Minibinder replacements against SpaK

A phenylalanine on a loop just past a β-strand marked one end of the binding site on Surface presentation of antigens protein SpaK, from Pandoraea. Beside the strand lay a largely hydrophobic surface bordered by helices.

The target sequence, possibly a single domain of the protein: MNYDVATLVRNTLSMLGCDQQRVSDFDNHSTITLSFFRTPDINILEIDGNIWFHSIFDFRDFDEIKSRSNEIIKIMMTPYEWSLSRSIGLTAGNEQIEQLAVINPEYLNGRTNLCEALQDFYQHLKEIIQPS

The starting 92-residue minibinder: RRRPGSRLREVALTIKQPVTGSDAEIQAFVDQLRAAPPIVNDLGVPFPVRRARAIRLPGGRVEVREVLGADFEEDDERADAALFSLADVIAR

Backbone model:
């Protein structure tokens, strides 16, 4: 079974049962991007057979991060059953912060699990980037 | 009727798909996407295809990009939920 996200999307968009020919090669992977008004984009990627959620944003102020350390630690420790690592990760890159999670393949038992996982990832992203 | 002076903003779902094929086959695929009817999510919000095109990437690879979008007033609290509902329908 191919877990190509674009194939999943295309299959539900197969509008007329028309002859949709998927033109692809073996190593191509599709990306889906959700774009919101005020929240960073959420990217959905397939990497090495796994589905990733990924967002990139800037932390503008180290002192703000430091002052929220207790809150951020609690957010980072929140478990999610749909996540392969049971958590949503926060990683520092060069001049930016990345929020990421890898989806547990066993939790892809229907397309509604993807939506629930996306909603959790989005809420987690909002809590990280917004002062409360 | 909407209030005069309201600004519409777009929430969007973009699909980027690497493809192989002749230029004619790729263009036919893009044309099919452009002609597709809107996807209506479970909240009744239609998301038409706003853009579809083939983009040539480094190394001679081709990527088809398709944008499904819907417009909301800037202060409409339903916009995020509508986009999540679209993603849910698409993932089915």
């Amino acid at each position: 079974m191919n877990y190509d996200v674009a194939t999943l999307v295309r299959n539900t968009l197969s509008m007329l049962g028309c002859d949709q020919q998927r033109v692809s090669d073996f190593d191509n992977h599709s990306t889906i991007t959700l774009s919101f008004f005020r929240t960073p984009d959420i990217n959905i990627l397939e990497i090495d057979g796994n589905i990733w959620f990924h967002s990139i944003f800037d932390f503008r102020d180290f002192d703000e991060i430091k002052s929220r350390s207790n809150e951020i630690i609690k957010i980072m420790m929140t478990p999610y059953e749909w996540s392969l690592s049971r958590s949503i990760g926060l990683t520092a890159g060069n001049e930016q912060i990345e929020q990421l999670a890898v989806i547990n393949p066993e939790y892809l038992n229907g397309r509604t699990n993807l939506c629930e996982a996306l909603q959790d990832f989005y809420q987690h992203l909002k809590e990280i980037i917004q002062p409360s | 009727r909407r209030r005069p002076g309201s600004r519409l903003r777009e929430v969007a779902l973009t699909i980027k798909q690497p493809v192989t094929g002749s230029d004619a086959e790729i263009q036919a695929f893009v044309d099919q996407l452009r002609a597709a009817p809107p996807i209506v999510n479970d909240l009744g919000v239609p998301f038409p295809v706003r853009r579809a095109r083939a983009i040539r990437l480094p190394g001679g690879r081709v990527e088809v990009r398709e944008v499904l979008g819907a417009d909301f007033e800037e202060d409409d609290e339903r916009a995020d939920a509508a986009l999540f509902s679209l993603a849910d329908v698409i993932a089915r």

All structures and binding changes here were computed, and none was checked by experiment. The binder's first strand paired with target Thr31, Thr33 and Ser35, while its second helix covered target Leu34, Phe36, Phe37 and Tyr122. Each mutant was made from, and compared with, the baseline, meaning the best design up to that point.

The first mutant combined L13Q, Q17K and R92Y and was predicted to bind far more weakly. No reliable pose emerged. Binder Leu13 had rested against target Ile32 and Leu34, whereas the other two positions only grazed the target. A polar amide among those hydrocarbon side chains was a plausible cause, though it was not tested alone.

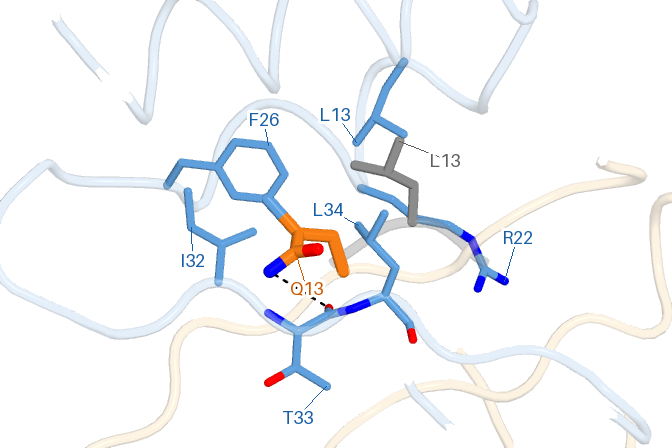
L13Q near target Ile32 and Leu34, with the old side chain gray, the new one orange and target residues blue. Dashes in these pictures mark polar contacts in a single prediction; the text counts only contacts that most of the models share.

L83F was predicted to destabilize the complex severely. Leu83, on the binder's second helix, had fitted against target Leu34 and Phe36, and the mutant could not be placed with confidence. Since phenylalanine is also hydrophobic, its larger, rigid ring was the likely difficulty.

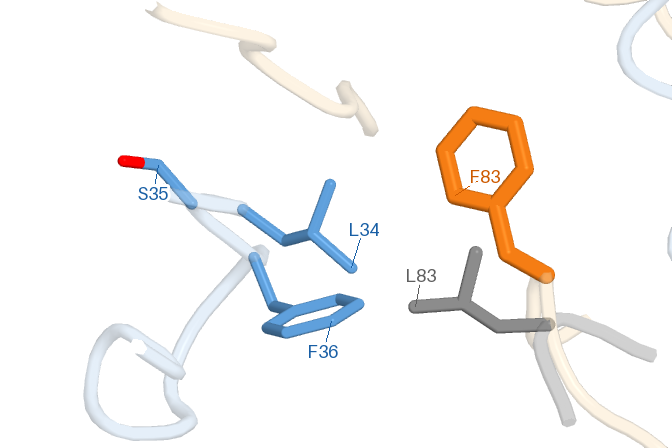
L83F beside target Leu34, Ser35 and Phe36.

For A12G with F29R, the predicted effect was strongly negative, leaving no trustworthy pose. Binder Ala12 had shared a backbone hydrogen bond with target Ser35, and Phe29, in the binder's first helix, had no consistent target contact. Glycine may have loosened the pairing strand, or arginine may have disturbed the binder's fold.

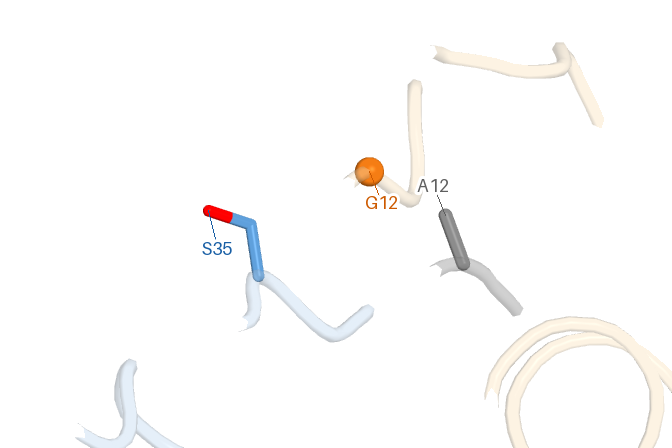
A12G opposite target Ser35.

V19M was predicted to improve binding and became part of the baseline. Neither valine nor methionine at this binder loop position touched the target consistently. The pose shifted, but the contacts did not explain the gain.

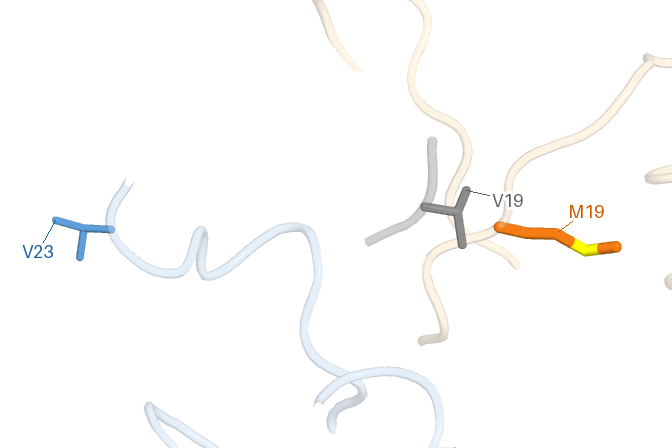
V19M with target Val23.

With L13M and Q32E, the modelled interface deteriorated sharply, and no dependable pose remained. Gln32, in the binder's first helix, had made no lasting target contact. Methionine kept position 13 hydrophobic but may have suited target Ile32 and Leu34 less well than branched leucine. The new charge at position 32 could also have contributed.

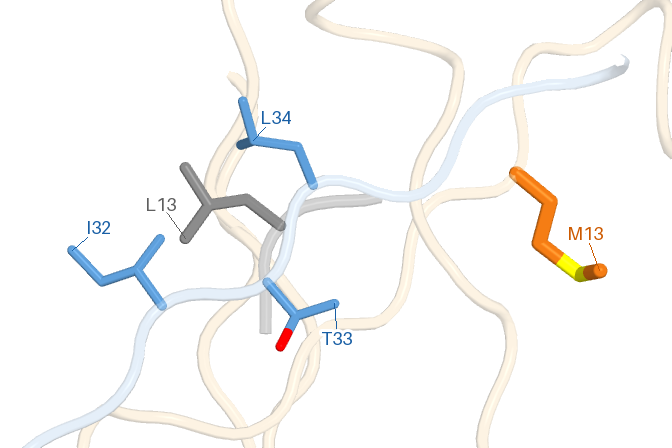
L13M laid onto the earlier pose, near target Ile32, Thr33 and Leu34.

V11S was predicted to impair binding greatly. Val11, on the binder's pairing strand, had leaned on target Phe37, and the serine mutant had no credible pose. A hydroxyl group probably made a poor neighbour for the aromatic ring.

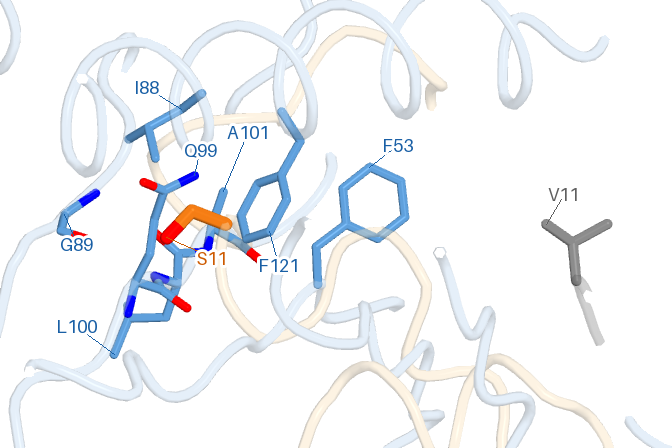
V11S laid onto the earlier pose, with target residues including Phe53, Ile88, Leu100 and Phe121.

D80V left predicted binding about the same and was not kept. Asp80, on the binder's second helix, had touched target Tyr122 and formed a hydrogen bond with it. In a shifted pose, valine lost that bond but lay against both Tyr122 and target Phe36, so added hydrophobic contact may have offset the loss.

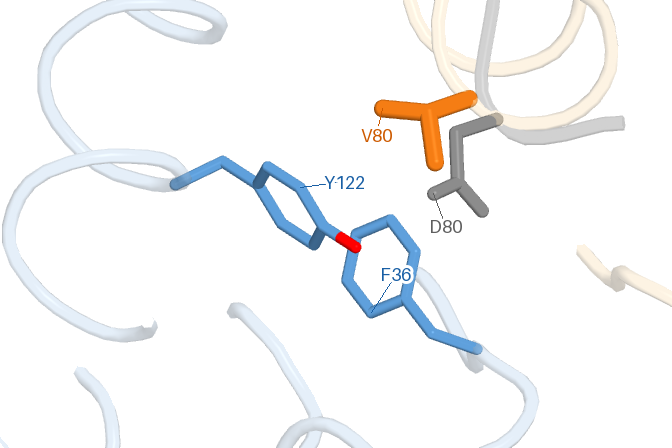
D80V beside target Phe36 and Tyr122.

The F72Y mutant was predicted to bind more weakly. Both rings, on the binder's fifth strand, met target Phe37, but the pose moved. Binder Pro18 left target His29, while binder Gln17 reached target Leu13 and binder Phe29 reached target Thr12. Accommodating the extra hydroxyl may have forced a less favorable fit.

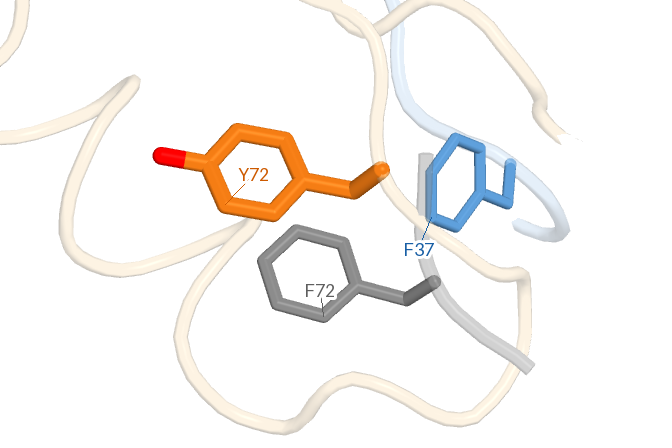
F72Y next to target Phe37.

Together, K16L and P18L had a large negative predicted effect, with no confidently placed complex. On the binder's first strand, Lys16 had paired through its backbone with target Thr31, and Pro18 had nestled against target Asn28 and His29. Leucines may have suited this polar edge poorly, or the strand may have needed proline's rigidity.

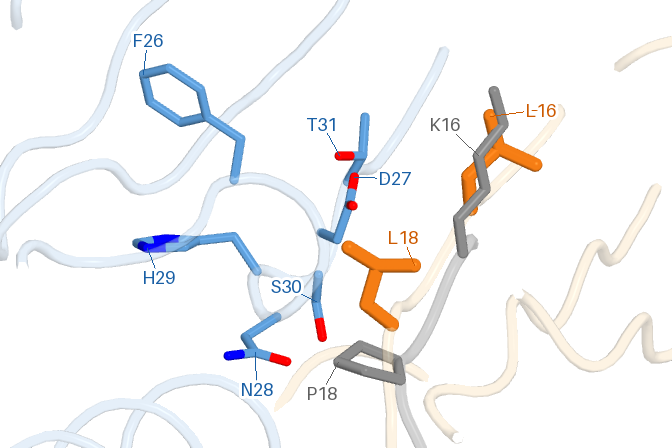
K16L and P18L laid onto the earlier pose, near target Asn28, His29 and Thr31.

R9Q was predicted to impair binding severely, and no reliable pose was found. Arg9, on the binder's first strand, had lain against target Phe37 and hydrogen-bonded to its backbone. Shorter, uncharged glutamine presumably could not do both, even though it removed a positive charge from the vicinity of target Arg38.

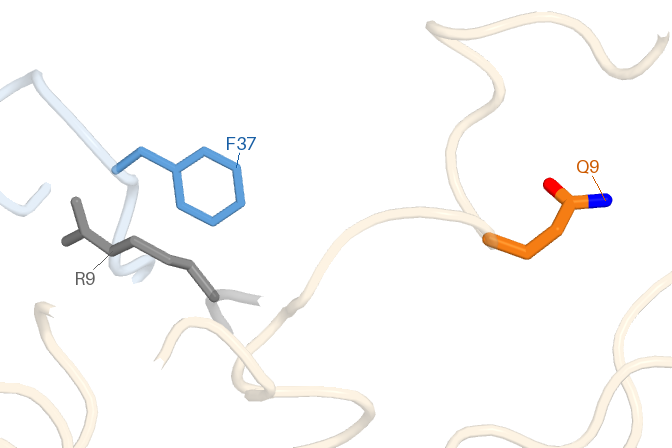
R9Q laid onto the earlier pose, beside target Phe37.

The combination of R9K, E10K and L83F was predicted to bind much more weakly. Binder Lys9 still touched target Phe37 but lacked arginine's hydrogen bond, and position 10 remained peripheral. Binder Phe83 met target Leu34 and Phe36 in a shifted pose. Binder Leu13 moved from target Ile32 toward target Leu13 and Cys18, while binder Val11 lost target Phe37 and binder Ala87 lost target Leu34. This fitted the idea that a ring at position 83 displaced its neighbours, although the lysines may have shared responsibility.

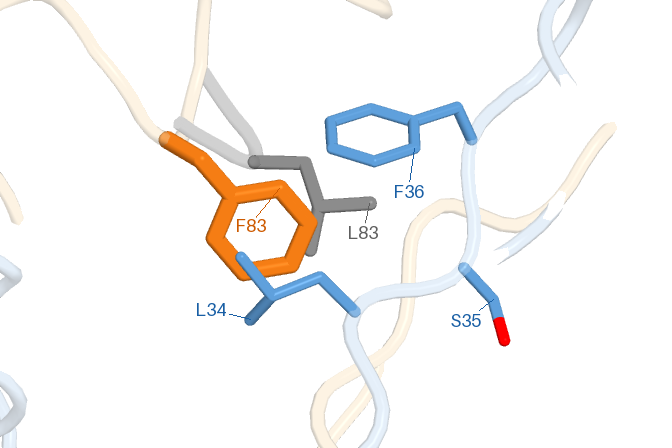
L83F near target Leu34, Ser35 and Phe36, with the old binder laid onto the new pose.

L13M paired with F84L was predicted to destabilize the complex greatly, leaving the pose uncertain. Phe84, on the binder's second helix, had spanned target Leu34, Phe36, Leu118, Gln119 and Tyr122, a surface that leucine would probably cover less fully. However, Met13 had already appeared in a poorly performing mutant, so the loss could not be assigned to position 84.

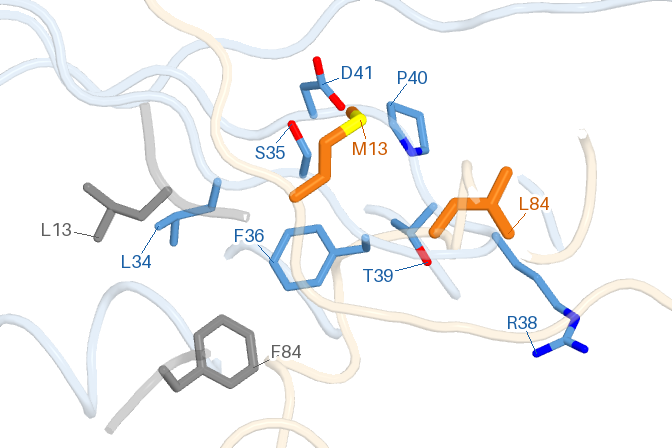
F84L and L13M laid onto the earlier pose, with target residues including Leu34, Phe36 and Arg38.

With E10R, V11A and E66Y, the modelled interface improved, and all three entered the baseline. On the binder's fifth strand, Tyr66 brushed target Val9, Thr12, Leu13 and Leu16, where glutamate had made no regular contact. Binder Arg10 and Ala11 only skimmed target Ser35, and Val11's packing on target Phe37 was gone. As the pose shifted, binder Ile15 reached target Thr12, binder Phe29 reached target Leu13, and binder Gln32 hydrogen-bonded to the backbone of target Asp19. Binder Phe84 and Ala87 eased away from target Leu34. Better coverage of the target's first helix may have explained the gain, but no replacement was isolated. Alanine's acceptability also suggested that serine's problem at position 11 had been polarity more than size.

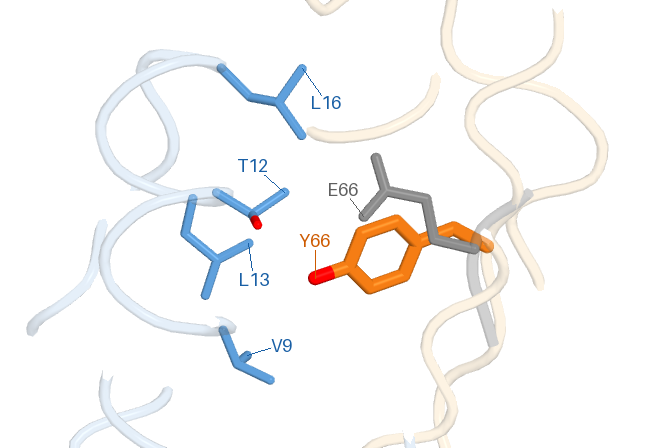
E66Y near target Val9, Thr12, Leu13 and Leu16, with the old binder laid onto the new pose.

For A12N and F84Q, the predicted effect was strongly negative. The binder adopted a different pose, with Asn12 pairing to the backbone of target Thr33 instead of Ser35. Binder Gln84 sat against target Arg111, having left target Phe36, Leu118, Gln119 and Tyr122. Either a disturbed strand or the loss of the aromatic anchor could have driven the rearrangement.

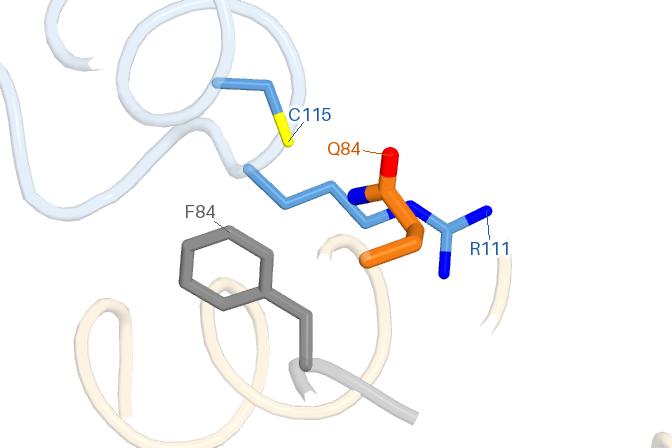
F84Q near target Arg111 and Cys115, with the old binder laid onto the new pose.

The mutant carrying L33Y, L68E and F84N was predicted to bind far more weakly and yielded no convincing pose. Leu33, in the binder's first helix, had touched target Cys18, and Leu68, on its fifth strand, had grazed target Thr12 and Leu16. Added bulk at 33, a charge at 68 or a small amide in place of the broadly packed Phe84 could each have disrupted hydrophobic contact.

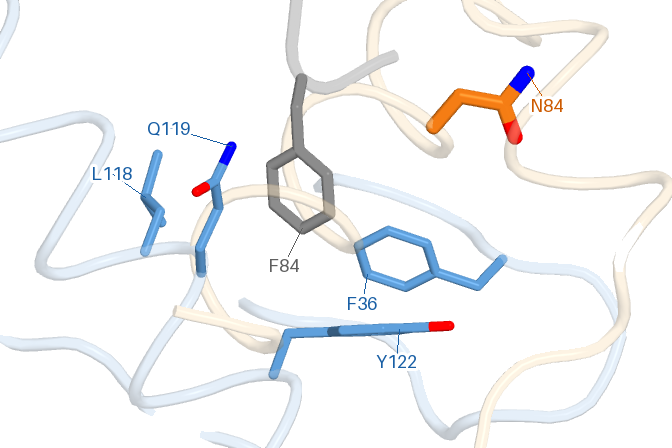
F84N laid onto the earlier pose, near target Phe36, Leu118, Gln119 and Tyr122.

R10E with A87V was predicted to stabilize the complex, and both were carried forward. On the binder's second helix, Val87 settled against target Leu34 and Leu118, which alanine had scarcely reached, while the restored Glu10 stayed peripheral. Binder Ala11 gained contact with target Phe37, binder Asp80 hydrogen-bonded to that residue's backbone, and binder Ile39 reached target Thr12. Binder Asp76 lost its contacts with target Phe37 and Arg38, including a salt bridge to the latter. Valine plausibly filled a hydrophobic gap, though the charge reversal may also have helped.

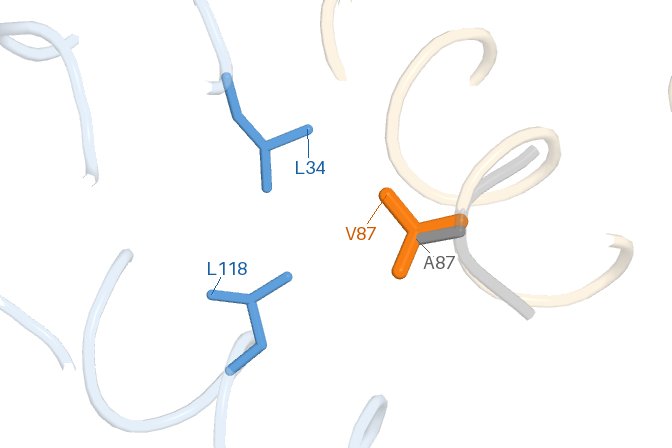
A87V beside target Leu34 and Leu118.

I90V made no appreciable difference to predicted binding and was not retained. At the end of the binder's second helix, either residue hydrogen-bonded through its backbone to target Asn11, which may explain the tolerance. Binder Ile39 lost contact with target Thr12, and binder Leu68 with target Leu16, at no evident cost.

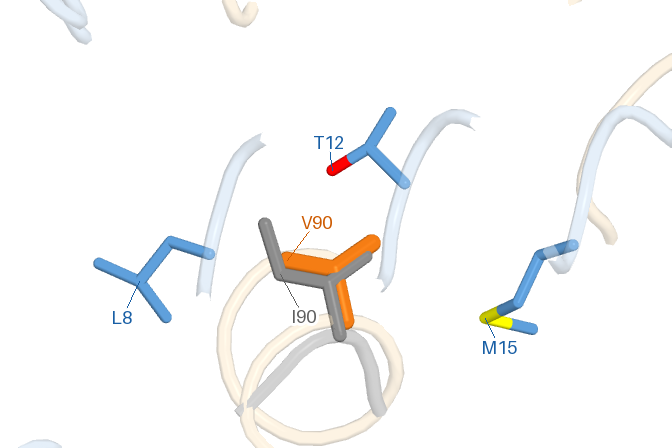
I90V near target Leu8, Thr12 and Met15.

The best design overall carried V11A, V19M, E66Y and A87V. It had a confidently modelled interface and was predicted to bind far more tightly than the starting design.

Its sequence: RRRPGSRLREAALTIKQPMTGSDAEIQAFVDQLRAAPPIVNDLGVPFPVRRARAIRLPGGRVEVRYVLGADFEEDDERADAALFSLVDVIAR

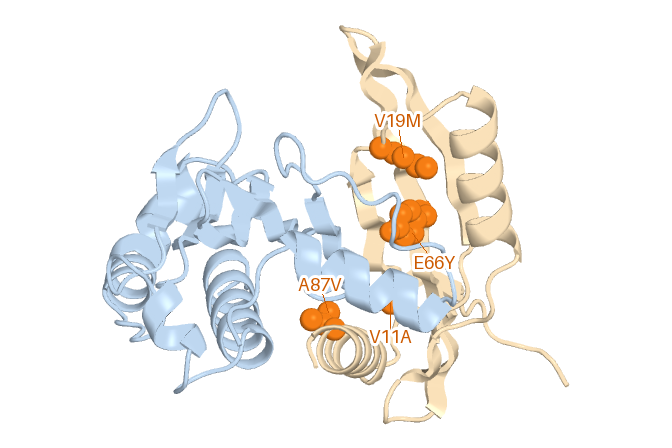
The final complex, with the target pale blue, the binder pale orange and side chains that differ from the start as orange spheres.

The predictions favored a binder whose Ala12, Thr14 and Lys16 paired through the backbone with target Ser35, Thr33 and Thr31. Around target Phe37, they favored arginine at binder position 9, a small nonpolar residue at 11 and phenylalanine at 72. The hydrophobic centre, formed by target Ile32, Leu34, Phe36, Leu118 and Tyr122, was best served by binder Leu13, Leu83, Phe84 and Val87. Tyrosine at binder position 66, facing the target's first helix, and methionine at 19, which touched target Arg22 in the final model, rounded out the preferred set. The evidence for positions 13, 66, 84 and 87 came only from combined replacements.

Binder positions 80 and 90 tolerated valine. The changes to avoid, by these predictions, were glutamine at 9, serine at 11, tyrosine at 72 and phenylalanine at 83, along with, less certainly, any replacement of binder Leu13 or Phe84 or disturbance of the pairing strand.